# Shaping a minibinder against a bacterial ferredoxin

The target is a bacterial ferredoxin, a small iron–sulfur protein that carries electrons.

Target sequence: MRVTVDRERCVGAGQCALNAPEVFDQDEDGIVTLLVREPEEADADGARAAGDLCPSGSITVHED

Starting binder, 81 residues: PSKRDVYEKMLKYVTKNPKYGPINKEILEVIFENLDDPELVEKKIEKVVEKYLKDPEERELIIANGLSMHFNFLMMLKAAS

Here is the predicted structure of the unmutated complex.
């Protein structure tokens, strides 16, 4: 699994950092930052949830 | 986690943005008060967004985010059981 973020699309909803705090964080304005590009299996479900819940398309999860 | 614990946890994350934070705070309050009534939550989210935003594309995005917040709230409540 590989994860990418587009900070320009981020509306600062915070749900990604909430669901996967080991993979995502928020800066001072709530904009997503990527902590781990290739999360471990233990964090994979949270990263998928973050991608599914992000309405702006700021988070992309690559599953190969 | 309790309903209140989930609310407080989400509040810390979803309110950080200066523009959308106040809007998301009101949306989270709507979700908290009407957790088990998804149709009412959707209607109230739409009213909150219309109060703050006028651009149709921006409204659509923030409404969609609010519906995602409701689903995430329910998932977080279930994760503790």
């Amino acid at each position: 699994m590989r994860v990418t973020v587009d900070r320009e699309r981020c509306v600062g909803a915070g749900q990604c950092a909430l669901n996967a705090p080991e993979v995502f964080d928020q800066d001072e304005d709530g904009i997503v930052t990527l902590l781990v590009r290739e999360p471990e299996e233990a964090d994979a479900d949270g990263a998928r949830a973050a991608g599914d819940l992000c309405p702006s398309g700021s988070i992309t999860v690559h599953e190969d | 986690p309790s309903k209140r614990d989930v609310y407080e946890k989400m509040l810390k994350y979803v309110t950080k943005n200066p523009k959308y934070g106040p809007i998301n705070k009101e949306i989270l309050e709507v979700i908290f008060e009407n957790l088990d009534d998804p149709e009412l939550v959707e209607k109230k989210i739409e009213k909150v967004v219309e109060k703050y935003l006028k651009d149709p594309e921006e409204r659509e995005l923030i409404i969609a985010n609010g519906l995602s917040m409701h689903f995430n709230f329910l998932m977080m409540l279930k994760a503790a059981s």

The site on the target includes a loop from Val11 to Gly14, helical residues Gln15 and Leu18, a largely polar stretch from Gln26 to Gly30, and a patch formed by Leu53, Pro55 and Ser56. The binder meets it with helices 1, 2 and 4 and the loop after helix 1. All structures and binding effects here are computed predictions, not experimental results.

Each mutant is built from, and compared with, the working design, meaning the best binder so far. Mutations are always in the binder.

## 1. Phenylalanine in place of Asn24

This mutant scores far above the starting binder and becomes the working design. On helix 2, Asn24 only grazes target Gly12 and Ala13, whereas phenylalanine rests against target Val11 and Ala13. The ring probably covers nonpolar surface that the small amide leaves open. Some packing is lost elsewhere, but binder Asn65 and Asn72 gain hydrogen bonds to target Ser56 and Asn19, respectively.

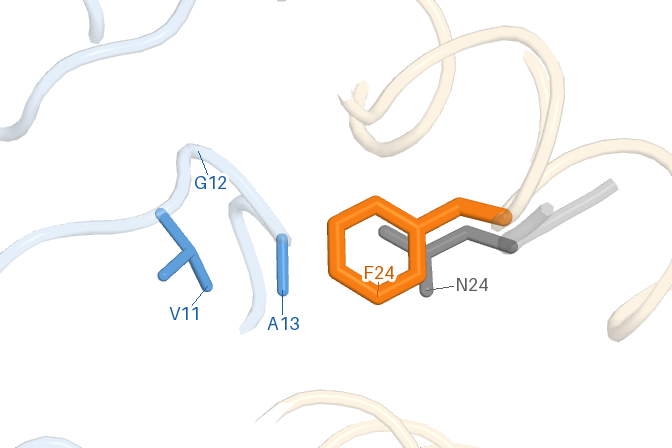
Phenylalanine (orange) in place of Asn24 (gray), with target Val11, Gly12 and Ala13 in blue. The close-ups each come from a single predicted structure, whose polar contacts are dashed; some don't hold up in repeat predictions, and the text doesn't count them.

## 2. Histidine in place of Phe24, phenylalanine in place of Asn65

Predicted binding is far weaker, and neither mutation is kept. Histidine still meets target Val11 and Ala13, but with a more polar ring. On helix 4, Phe65 touches more of the target than asparagine does, yet cannot hydrogen-bond to target Ser56. Either change could be costly, and broader contact evidently guarantees nothing.

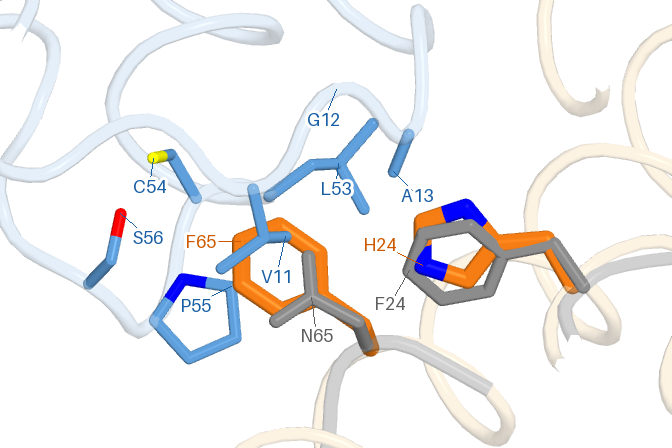
Histidine at 24 and phenylalanine at 65, with target residues including Val11, Ala13, Pro55 and Ser56.

## 3. Lysine in place of Tyr20

Computed binding goes down, so Tyr20 stays. This helix 2 tyrosine lies against target Val11, which lysine hardly reaches. A flexible, charged chain is probably a poorer cover for valine than a broad ring.

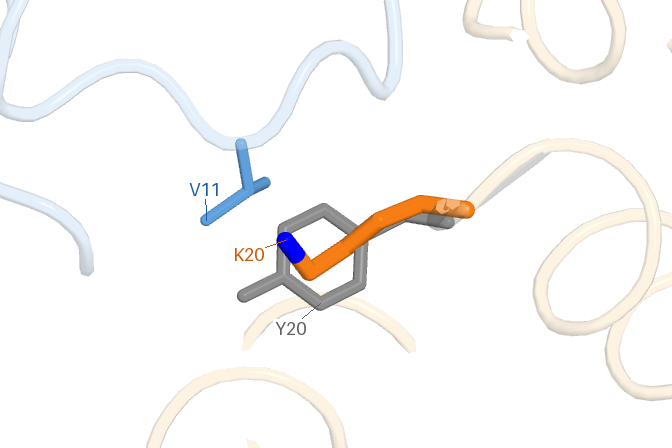
Lysine in place of Tyr20, with target Val11.

## 4. Aspartate in place of Met10, asparagine in place of Lys16

The pair is predicted to destabilize the complex and is dropped. Asp10, on helix 1, retains contact with target Leu18 and adds a hydrogen bond to target Gln15. In the loop, Asn16 trades lysine's packing against target Gln26 and Gly30 for a hydrogen bond to that glutamine. The new bonds may not repay the lost packing and the cost of a charge beside leucine.

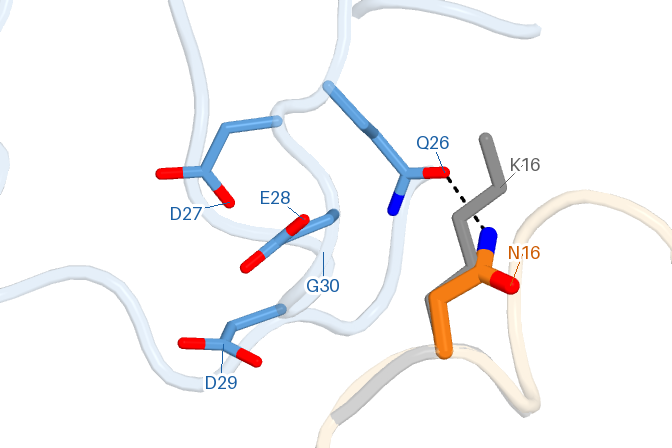
Asparagine in place of Lys16, with target Gln26 through Gly30.

## 5. Alanine in place of Val14, leucine in place of Met76

This mutant is expected to be a stronger binder, and both mutations enter the working design. On helix 1, Val14 brushes target Gly12, Ala13 and Gln15, while alanine brushes only the first two. On helix 4, Leu76 meets target Leu18 as methionine does, and binder Met10 eases away from it. These contacts do not explain the gain or show which mutation supplies it.

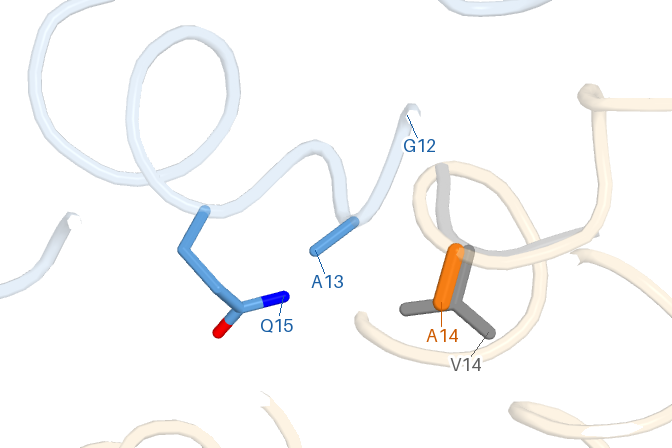
Alanine in place of Val14, with target Gly12, Ala13 and Gln15.

## 6. Proline in place of Tyr13, leucine in place of Phe24

The mutant scores far below the working design and is set aside. Pro13 preserves the backbone hydrogen bond to target Gln26 but loses tyrosine's contacts with target Ala17 and Leu18. Leu24 reaches target Ala13 without covering Val11. Both positions thus give up nonpolar contact, and proline may also strain helix 1.

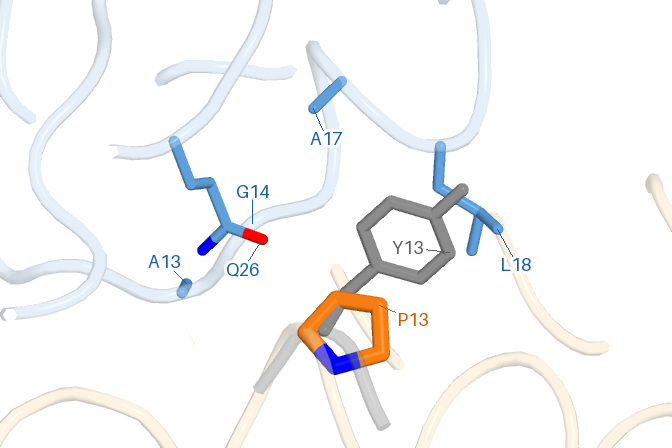
Proline in place of Tyr13, with target Ala13, Gly14, Ala17, Leu18 and Gln26.

## 7. Histidine in place of Phe24

With this mutation alone, predicted binding is weaker, and Phe24 remains. Histidine lies against target Val11, Gly12 and Ala13, so contact persists, but its polar ring probably suits this surface less well. The hydrogen bond from binder Asn65 to target Ser56 also disappears.

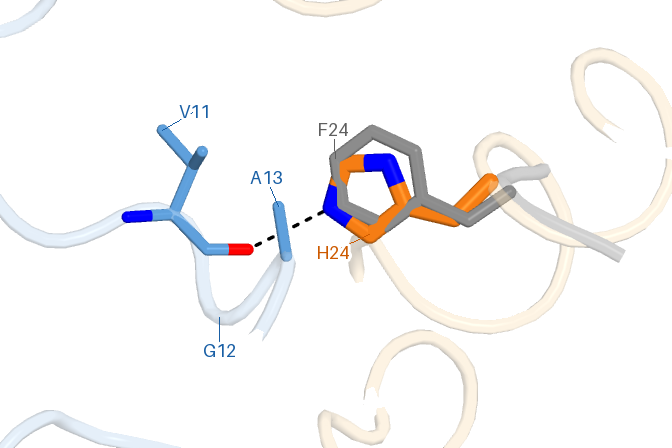
Histidine in place of Phe24, with target Val11, Gly12 and Ala13.

## 8. Tyrosine in place of Phe24, methionine in place of Leu76

Computed binding goes down, leaving the working design unchanged. Tyr24 sits against target Gly12 and Ala13, and exchanges packing with target Val11 for a hydrogen bond to its backbone. Met76 retains contact with target Leu18. Removing the hydroxyl from water may cost more than the bond returns, although the reversion at 76 could also contribute.

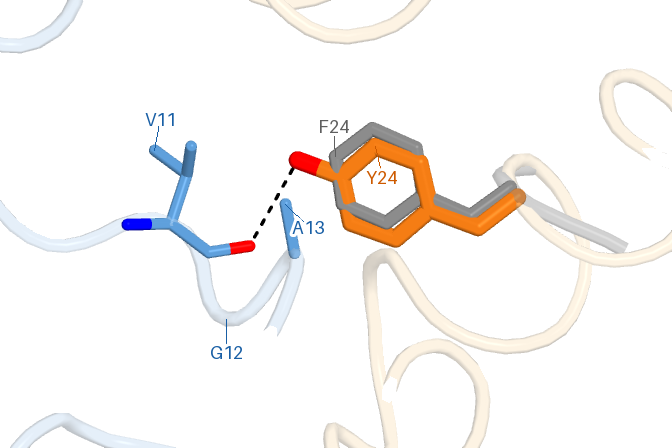
Tyrosine in place of Phe24, with target Val11, Gly12 and Ala13.

## 9. Asparagine in place of Lys16, isoleucine in place of Phe24

The result is expected to be a much weaker binder and is discarded. Asn16 only skims target Gln26 and Gly30, where lysine packs, and Ile24 keeps target Ala13 but loses Val11. Isoleucine, like leucine, seems to lack the ring's reach, though its effect is not isolated here.

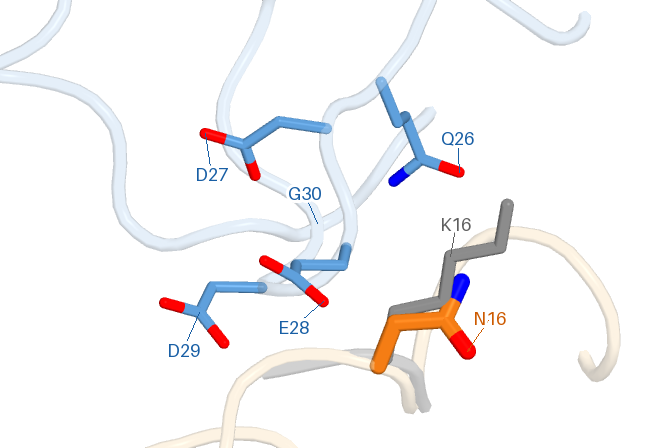
Asparagine in place of Lys16, with target Gln26, Glu28, Asp29 and Gly30.

## 10. Phenylalanine in place of Tyr20, tyrosine in place of Phe24

This exchange scores below the working design and is not adopted. Phe20 maintains contact with target Val11, while Tyr24 again swaps packing against that valine for a bond to its backbone. The recurrence suggests that a hydroxyl is unwelcome at 24, but removing one at 20 may matter too.

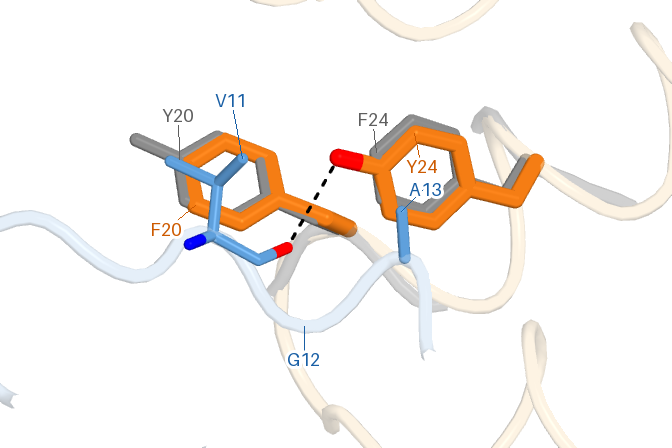
Phenylalanine at 20 and tyrosine at 24, with target Val11, Gly12 and Ala13.

## 11. Asparagine in place of Phe24

The reversion is predicted to destabilize the complex greatly, so Phe24 is retained. Asparagine makes only glancing contact with target Val11 and Ala13, and binder Asn65 loses its hold on target Pro55 and Ser56. Mirroring the first mutant, this suggests that the ring both covers the target loop and helps seat helix 4.

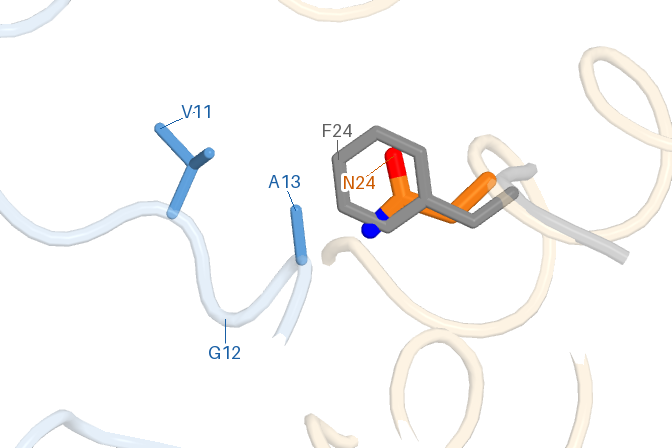
Asparagine in place of Phe24, with target Val11, Gly12 and Ala13.

## 12. Arginine in place of Lys9, isoleucine in place of Met10

Predicted binding is essentially unchanged, and the working design stands. Both helix 1 positions face target Leu18: arginine loosens the contact that lysine makes, while isoleucine firms up methionine's faint one. The effects may cancel, or both may be small.

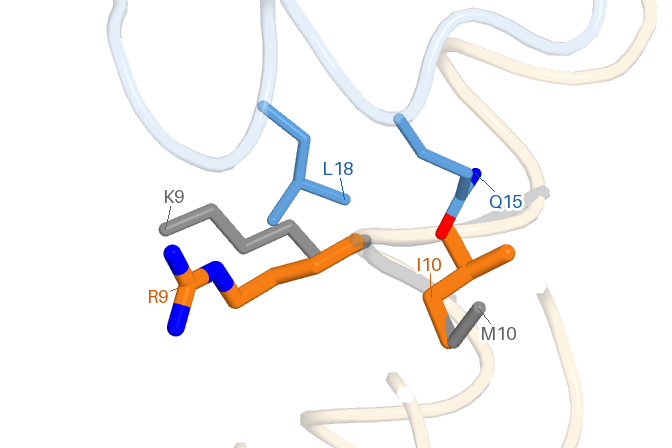
Arginine at 9 and isoleucine at 10, with target Gln15 and Leu18.

## 13. Glutamine in place of Met10, tryptophan in place of Tyr13

This mutant is expected to be a weaker binder and goes no further. Gln10 hydrogen-bonds to target Gln15 and leans on target Leu18, both of which methionine only brushes. Trp13 keeps tyrosine's contacts and adds packing against target Gln26. The added contacts do not account for the decline.

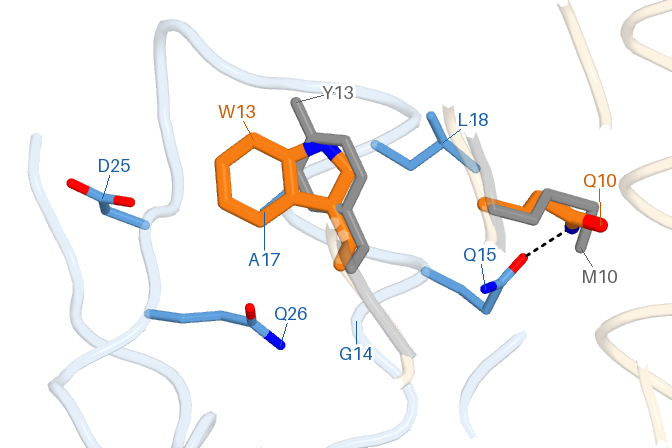
Glutamine at 10 and tryptophan at 13, with target residues including Gln15, Leu18 and Gln26.

## 14. Valine in place of Tyr13, serine in place of Glu50

Computed binding goes up, and both mutations are carried forward. Val13 loses target Ala17 but keeps target Gly14, Leu18 and the backbone hydrogen bond to Gln26. Binder Met10 replaces Lys9 against that leucine. Position 50, on helix 3, has no lasting target contact before or after. A compact residue at 13 may let helix 1 settle better, though an indirect effect of Ser50 is possible.

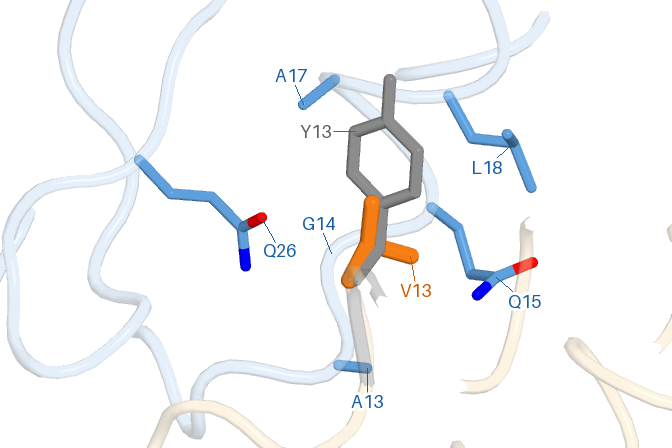
Valine in place of Tyr13, with target residues including Gly14, Ala17, Leu18 and Gln26.

## 15. Tyrosine in place of Val13, lysine in place of Leu35

Predicted binding is weaker, so Val13 and Leu35 stay. Tyrosine adds packing against target Ala17 and Gln26, while neither residue at loop position 35 engages the target steadily. The result again points toward valine at 13, but Lys35 could be affecting the binder's own fold.

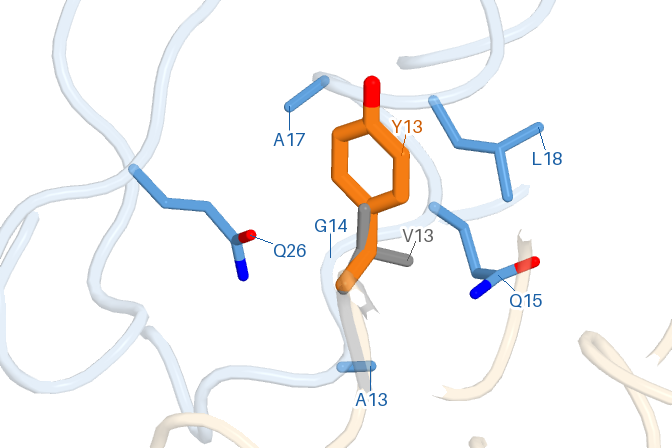
Tyrosine in place of Val13, with target residues including Gly14, Ala17, Leu18 and Gln26.

## 16. Arginine in place of Lys43, glutamine in place of Asn65

The mutant scores about level with the working design and does not replace it. Position 43, on helix 3, makes no steady target contact either way. Gln65 keeps target Pro55, reaches target Ala13, and hydrogen-bonds to the backbone of target Leu53 instead of to Ser56. One amide bond partner seems able to substitute for another.

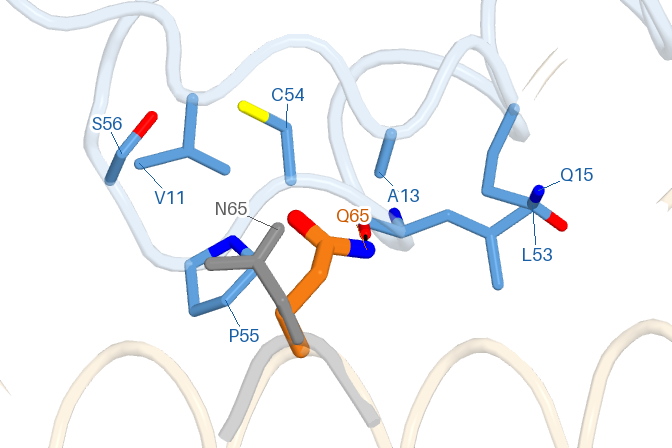
Glutamine in place of Asn65, with target residues including Ala13, Leu53, Pro55 and Ser56.

## The final design and the target's preferences

The best design is mutant 14, which scores far above the starting binder and has a confidently predicted interface. It differs from the start by carrying Val13, Ala14, Phe24, Ser50 and Leu76.

Final sequence: PSKRDVYEKMLKVATKNPKYGPIFKEILEVIFENLDDPELVEKKIEKVVSKYLKDPEERELIIANGLSMHFNFLMLLKAAS

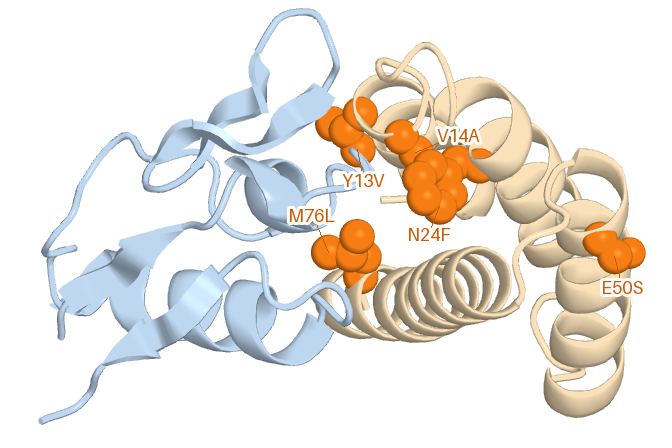
The final complex, with the target pale blue, the binder pale orange and side chains that differ from the start as orange spheres.

The predictions most clearly favor phenylalanine at binder position 24, spanning target Val11 and Ala13. Binder Tyr20, Leu61 and Ile62 surround the same valine. Near target Leu18, the favored design has nonpolar Met10, Val13 and Leu76, along with a small Ala14 on helix 1, although these choices rest on paired mutations.

Around this packing, binder Lys16 lies along target Gln26 and Gly30, and binder Asn17 bonds to the backbone of target Asp29. Helix 4 supplies further hydrogen bonds: Asn65 to target Ser56, Ser68 to the backbone of target Leu53, and Asn72 to target Gln15 and Asn19. Either amide side chain appears acceptable at 65.

The predictions disfavor asparagine or histidine at 24 and lysine at 20. Paired mutations also caution against tyrosine or aliphatic residues at 24, proline or large rings at 13, polar residues at 10, asparagine at 16 and phenylalanine at 65. Overall, they favor well-fitted nonpolar cover of the target's Val11 loop and Leu18 over simply adding bulk or hydrogen bonds.